The starting design was a 64-residue minibinder with three helices, and it had no reliably predicted position on its target, a DUF930 domain-containing protein from Microbulbifer. All structures and outcomes described here were computed, not measured, and real binding may differ.

Target sequence: MLHAPTAVVRFSLPLLAVLALSAWTRAADETVGEPQLSAAQTKVVEEQIAGLKSAEGRQLASKWSNAKKVAEVMCQPLALETLRARVPGTDRVFLGTEDQGTLTLSSNRLLSGRGELRLGNDWREFLFDCHLDPDTGKATAFRVTFEER

Starting binder sequence: MNEEIEELAEKYERRLKSLKDSISPKLYRDLENAFRKELKKGIISREVYLLLVEALVKAELRSQ

Structure prediction before any mutation:
């Protein structure tokens, strides 16, 4: 009698706790999946989105992840400048591809990912790191590594 | 196709053409194919419309 009731209670409680922790961990990961932006970074992003011409465009951009907002608003100007210097004749730069997981905001100081540039009729993929200043809401450095075509 | 769909098709075709040099070739092809497929059915879905809106937003942000 002592062995059966005690053993069942002990094993049942640990199994339930493990399942609850697993569900909680997955929910927490989804909830905290991205770093928060600083007040200055949020202001820069929100001002740019608010300046978009159409209400539906503003609604769409407001639902972007923080990584995508940082890429499109903060990193893009420095990326274009950097890649034009590295690859003369670059006329377009895109941060993130159509594939999922091509942008990663690891902190409010660093966005990393995959991008593409256009040179005339040619497209060239690259990897990048975009360094961010949380105090100004600006990108401060853009590092590029080119991949084999 | 009724007059409403025809007007939407003309508006979106102009927008699509304006994006040719502002988005990746893969995205342009996929968007054009989706638009043409739905236009043949006499409809423009919310999904195709939102893809156009996103492409226009990206182009607008890049023109800073």

Each variant was made from, and compared with, the best design up to that point, termed the incumbent. Substitutions always refer to the binder.

The S24P/L51F/L61F substitutions were predicted to compromise affinity for the target. They placed a proline in the loop between helices 1 and 2 and exchanged two leucines of helix 3 for larger aromatic residues. Neither this variant nor the starting design docked convincingly, so no contact could be held responsible.

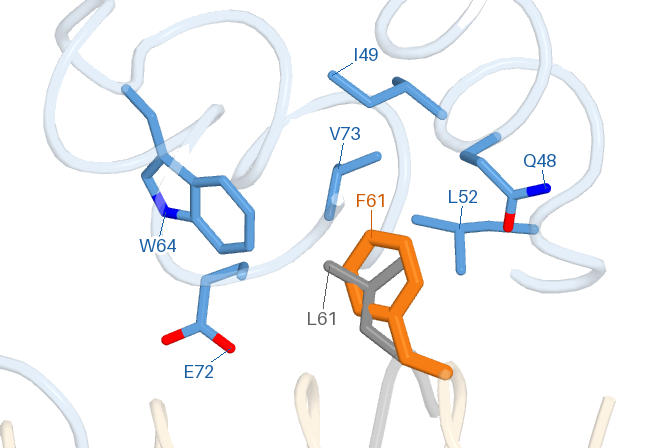
Close-up of L61F among target residues including L52, W64 and V73, with the old side chain in gray, the new one in orange and target residues in blue. Here and below, any dashes link polar atoms that lie close in one sampled model; the text goes by what most predictions agree on, which may be fewer bonds.

In the K26R/R46H/V53N/E60A variant, predicted recognition of the target was poorer. Helix 2 kept its positive charge at position 26, while helix 3 lost an arginine and a glutamate and had a hydrophobic valine replaced by a polar amide. The binding mode remained uncertain and offered no explanation.

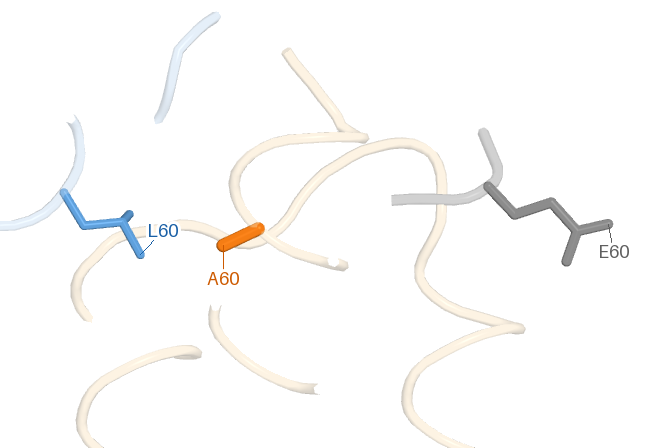
E60A near target L60, with the old binder laid onto the new pose.

Introducing I23N/V57I/L61M gave looser modelled binding. The first loop became more polar, whereas both substitutions in helix 3 preserved hydrophobic character and altered shape. Without a dependable interface, their effects could not be separated.

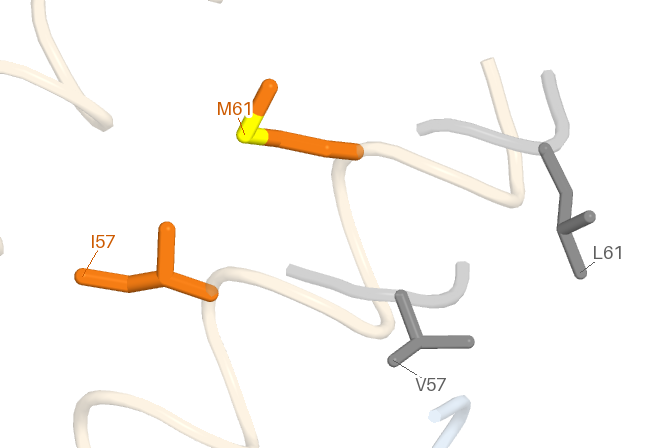
V57I and L61M, with the old binder superimposed on the new pose.

For Y49L/E60D/Q64E, the prediction was reduced binding. Helix 3 lost a phenolic side chain and had an acidic one shortened, and the C-terminal residue gained a negative charge. The binder again lacked a well-defined site, and the starting design remained the incumbent.

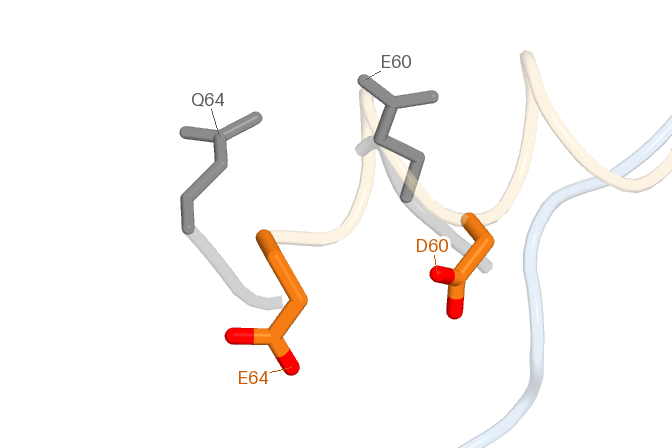
E60D and Q64E, with the old binder overlaid on the new pose.

With I23M/S24D/P25I/R62E, computed affinity diminished relative to the incumbent. These substitutions remodelled the first loop, removed the proline at the start of helix 2 and reversed a charge near the end of helix 3. The binder became more acidic, but no trustworthy contacts linked this to the decline.

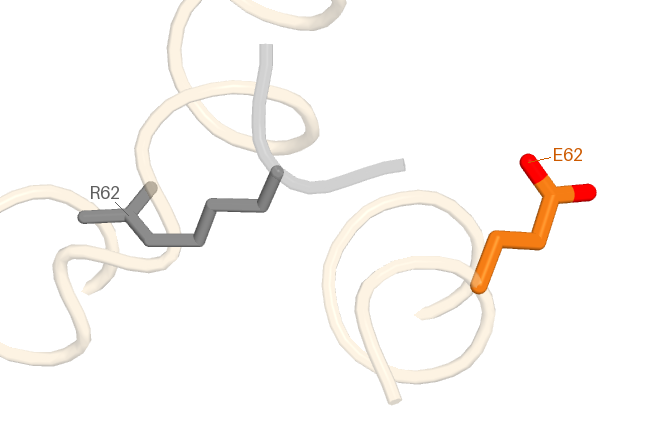
R62E, with the old binder laid onto the new pose.

S22K/Y49N/L50Y/L61A was expected to disfavor binding to the target. A lysine was added at the end of helix 1, and in helix 3 the tyrosine effectively moved along by one position while residue 61 was trimmed to a methyl group. The placement of the binder was too uncertain to interpret.

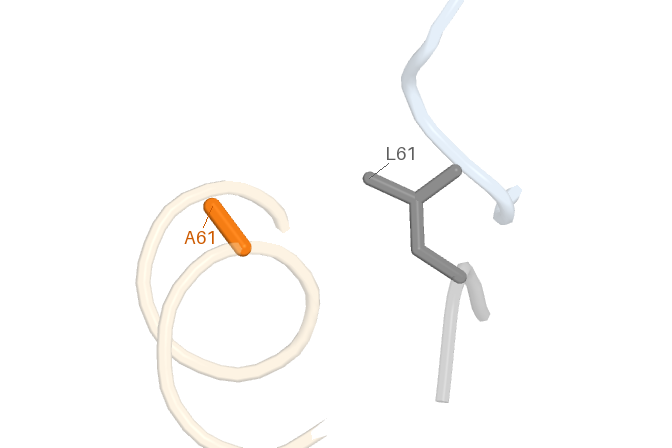
L61A, with the old binder superimposed on the new pose.

The I23V/K58L/E60L/L61G substitutions lowered predicted affinity. Alongside a conservative change in the loop, they replaced two charged residues of helix 3 with leucines and introduced a glycine, which generally destabilizes helices. No settled interface emerged, and none of these substitutions was kept.

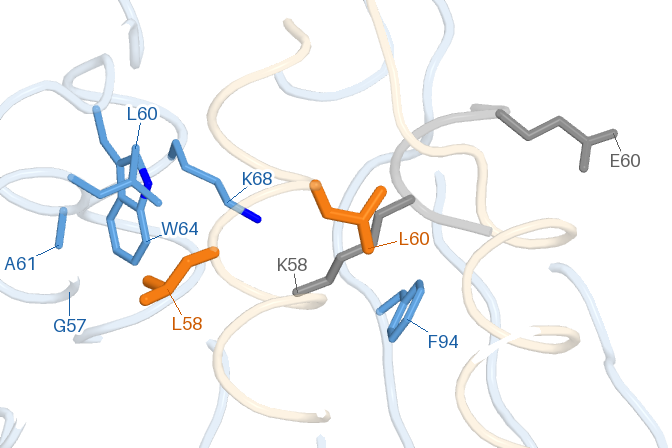
K58L and E60L near target residues including L60, W64, K68 and F94, with the old binder laid onto the new pose.

In the D21P/S24P/R62A variant, modelled recognition of the target was about the same as in the incumbent. Prolines restricted the backbone at the end of helix 1 and in the following loop, and helix 3 lost a long cationic side chain. The docking stayed ambiguous, and the starting design was retained.

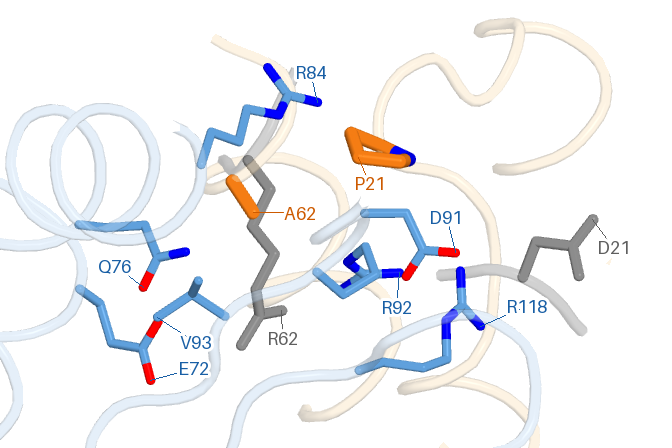
R62A and D21P with target residues including Q76, R92, V93 and R118.

Introducing V48F/L50T/R62A left predicted binding steady. All three substitutions lay in helix 3, adding an aromatic ring at position 48 and reducing bulk at positions 50 and 62. As in the preceding variant, a set containing R62A did not define a binding mode, and the incumbent was unchanged.

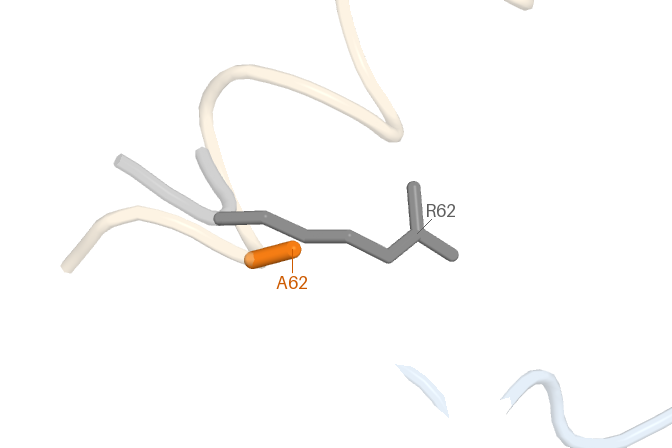
R62A, with the old binder overlaid on the new pose.

For D21W/I23D/L27S, the prediction was essentially no change in binding. A tryptophan was placed near the end of helix 1, and hydrophobic residues in the loop and helix 2 became polar. Because neither design had a credible interface, this result said little about what a bound complex would tolerate, and the variant was not adopted.

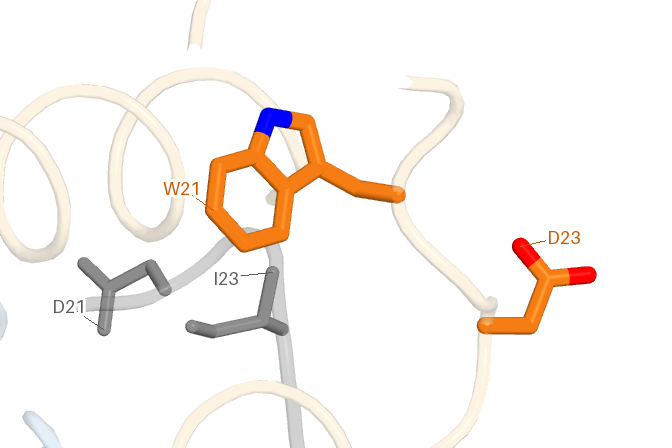
D21W and I23D, with the old binder laid onto the new pose.

With S22L/L27V/R62A/Q64R, predicted affinity improved over the incumbent. The binder now occupied a defined site. Its new C-terminal R64 formed hydrogen bonds to the side chain of target Q48 and to the backbone of target Q48 and G51, a role suited to the reach and hydrogen-bond donors of arginine. The other new residues made only glancing contacts: L22 in helix 1 with target R92 and F94, V27 in helix 2 with target E98, and A62 in helix 3 with target Q76.

Unchanged residues of helix 3 supplied much of the interface. Binder L61 rested against target L52 and W64, while binder E54 and K58 formed salt bridges with target K68 and E72, respectively. The terminal hydrogen bonds and a smaller residue at position 62 may together have helped this helix settle, although no substitution was tested alone. This variant became the incumbent.

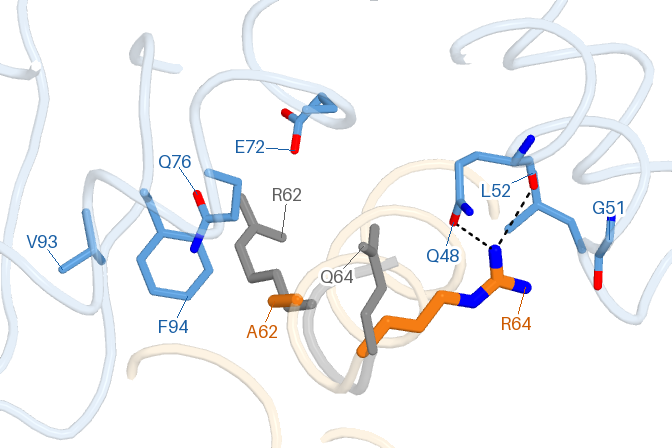
R62A and Q64R with target residues including Q48, G51 and Q76.

R15Y/L22F/E60M/L61E, within the binding region, was predicted to strongly disfavor binding. In the incumbent, binder R15 and L22 of helix 1 only grazed the target, but E60 lay against target L52 and K53 and hydrogen bonded to the K53 backbone. Methionine could not be expected to replace that bond, and glutamate at position 61 would bring a charge against the hydrophobic target residues L52 and W64. Either might have explained why the variant could no longer be placed reliably, though the added aromatic bulk in helix 1 could also have contributed.

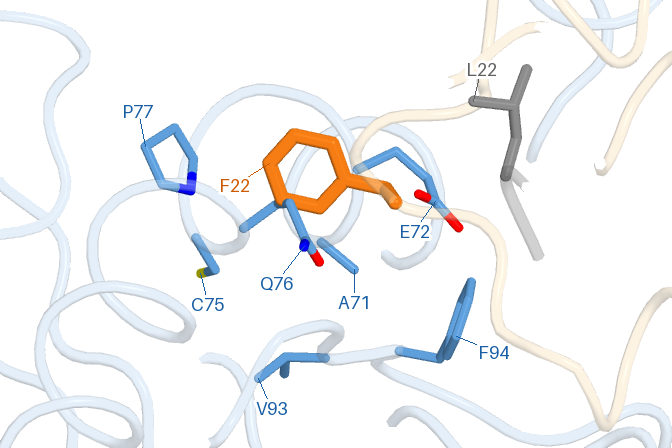
L22F near target residues including Q76, V93 and F94, with the variant laid onto the earlier design's pose.

The V27K/E60M/L61I substitutions severely compromised predicted affinity, and the defined binding mode disappeared. Binder V27 had been close to target E98, yet a lysine there yielded no dependable salt bridge. The β-branched isoleucine may have fitted target L52 and W64 less well than leucine. E60M was shared with the preceding variant, which suggested that the hydrogen bond to the target K53 backbone mattered, without isolating it.

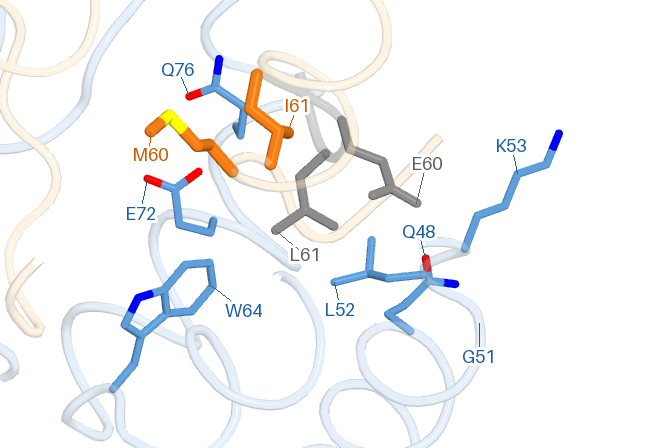
L61I and E60M with target residues including L52, K53 and W64.

In the L22Y/Y49F/E54D variant, computed recognition of the target was poorer. Binder Y49 in helix 3 had both contacted and hydrogen bonded to target E56, and phenylalanine lacks the hydroxyl for such a bond. Binder E54 had lain against target L60 while pairing with target K68, a distance that the shorter aspartate might not span. Tyrosine also enlarged the lightly engaged position 22. These explanations remained tentative because the variant's own contacts could not be resolved.

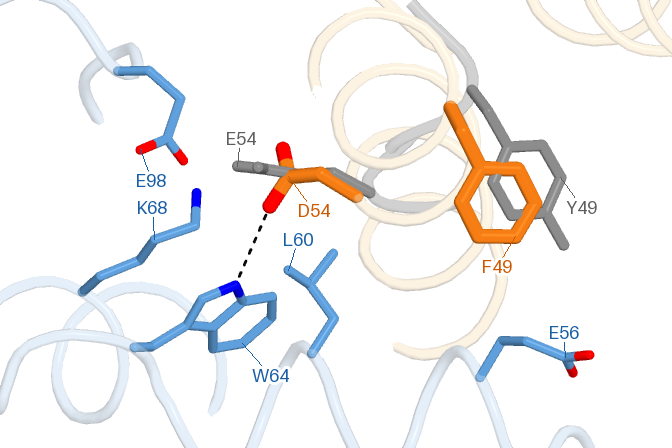
E54D and Y49F with target residues including E56, L60 and K68.

Introducing L22S/V27A/K58A gave looser predicted binding, again without a secure placement. All three side chains became smaller, including those at positions 22 and 27 that had brushed the target. Binder K58 had contacted target E72 and formed a salt bridge with it, while also lying near the like charge of target K68. Any relief of that repulsion was apparently outweighed by the combined losses, and the incumbent was kept.

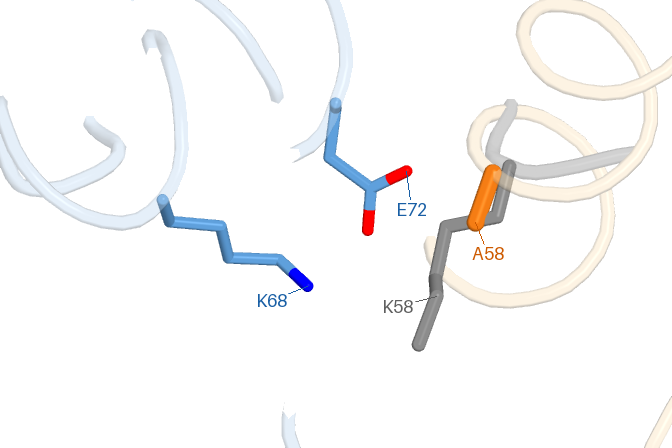
K58A with target K68 and E72.

For S24P/D30K/L61F, the prediction was greatly enhanced binding. Where binder L61 had contacted target L52 and W64, F61 also reached target Q48, E72 and V73, consistent with the larger ring filling this pocket more completely. In the loop, S24 had contacted only target W123, whereas P24 lay against target F94, E116 and W123; the nonpolar proline ring generally sits well against aromatic faces. In helix 2, D30 had no persistent partner, but K30 formed a salt bridge with target D99 in an acidic loop.

The binder also shifted, bringing its L22 into firmer contact with target R92 and its I23 and V27 against target F94, while its K58 was no longer close to target K68. The gain could not be assigned to one substitution. Notably, S24P and L61F had both been part of an unfavorable variant of the starting design, so their value may have depended on the background or on the accompanying substitutions. All three were carried forward in the new incumbent.

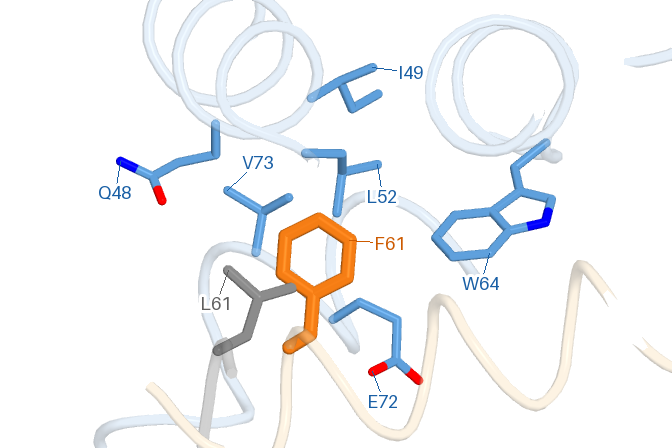
L61F with target Q48, I49, L52, W64, E72 and V73.

With E6A/A9W/E60T/A62V, modelled affinity diminished sharply relative to the incumbent. Positions 6 and 9 in helix 1 had no persistent target contact before or after. T60 only grazed target L52 and lost the glutamate's contact and backbone hydrogen bond with target K53. V62, like alanine, lightly touched target Q76, R92 and V93, and it also approached target F94.

The binder moved, losing the backbone hydrogen bonds from its L22 and A59 to target R92 and the contact of its E54 with target W64. Loss of the glutamate at position 60 was a plausible cause, in keeping with both E60M variants, although the bulkier valine or indirect effects from helix 1 could not be excluded.

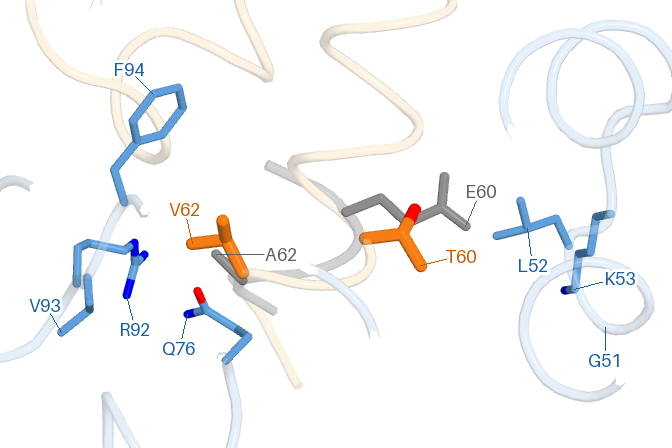
E60T and A62V with target residues including L52, K53, Q76 and R92.

E13Q/L22I/K26N/K30M was expected to strongly disfavor binding, and the variant had no well-determined position on the target. In the incumbent, K26 and K30 of helix 2 formed salt bridges with target E125 and D99, respectively, which neutral replacements could not maintain. Binder L22 had lain against target R92 and hydrogen bonded to it through the backbone, an arrangement that β-branching might disturb. Binder E13 had no steady partner, so the other three positions offered the more likely explanation.

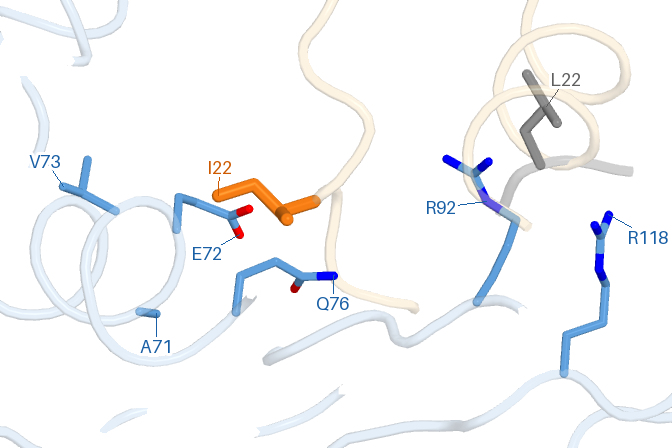
L22I near target residues including Q76, R92 and R118, with the variant laid onto the earlier design's pose.

The M1H/G42N/I44F/K58V substitutions greatly compromised predicted affinity. The loop positions 1, 42 and 44 made no lasting target contacts in either design. V58 still contacted target W64, E72 and F94, but lacked the lysine's salt bridge to target E72 and its hydrogen bond to the target L95 backbone. Elsewhere, binder I23 lost contact with target F94, binder K30 with target D99 and binder E54 with target W64. Nonpolar contact alone therefore appeared insufficient at position 58, in agreement with the earlier alanine and leucine variants, though the loop substitutions might have acted through the binder's fold.

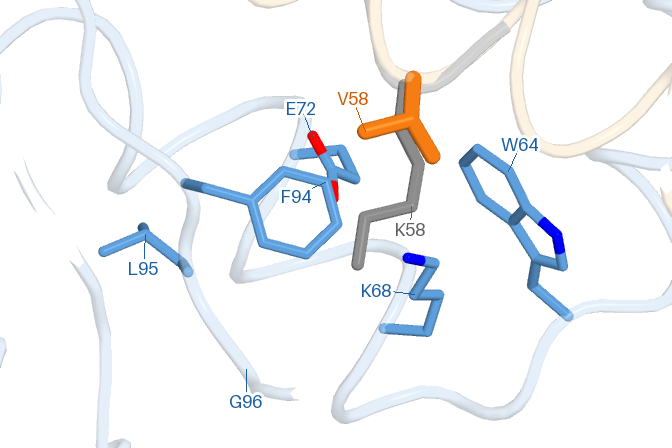
K58V with target residues including W64, E72, F94 and L95.

The best design overall was the S24P/D30K/L61F variant, which also carried S22L/L27V/R62A/Q64R. It was predicted to bind far better than the starting design, through a confidently modelled interface.

Final binder sequence: MNEEIEELAEKYERRLKSLKDLIPPKVYRKLENAFRKELKKGIISREVYLLLVEALVKAEFASR

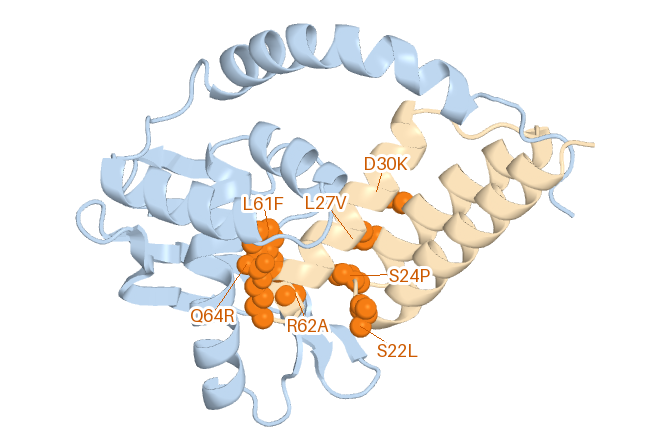
The whole final complex, with the target in pale blue, the binder in pale orange and side chains that differ from the start as orange spheres.

The predictions favored a binder that laid helix 3 across the target's hydrophobic surface around L52, L60 and W64. On the binder, this meant an aromatic residue at position 61, supported by compact hydrophobic residues at 53 and 57. Polar side chains of suitable length surrounded them: glutamate at 60 for the target K53 backbone, lysine at 58 for target E72 and the L95 backbone, glutamate at 54 for target K68, tyrosine at 49 for target E56, and arginine at 64 for target Q48 and G51. Position 62 was small in both improved designs.

A second patch favored nonpolar binder residues at positions 22, 23 and 27 and prolines at 24 and 25, facing target R92, F94 and W123. Binder lysines at 26 and 30 complemented target E125 and D99, while the binder backbone engaged target R118 at position 21 and target R92 at positions 22 and 59. Because substitutions were always made in groups, these individual preferences were inferences. With that qualification, the predictions argued against replacing binder E60 or K58, placing a charge at 61, neutralizing the lysines at 26 and 30, or trimming the polar side chains at 49 and 54.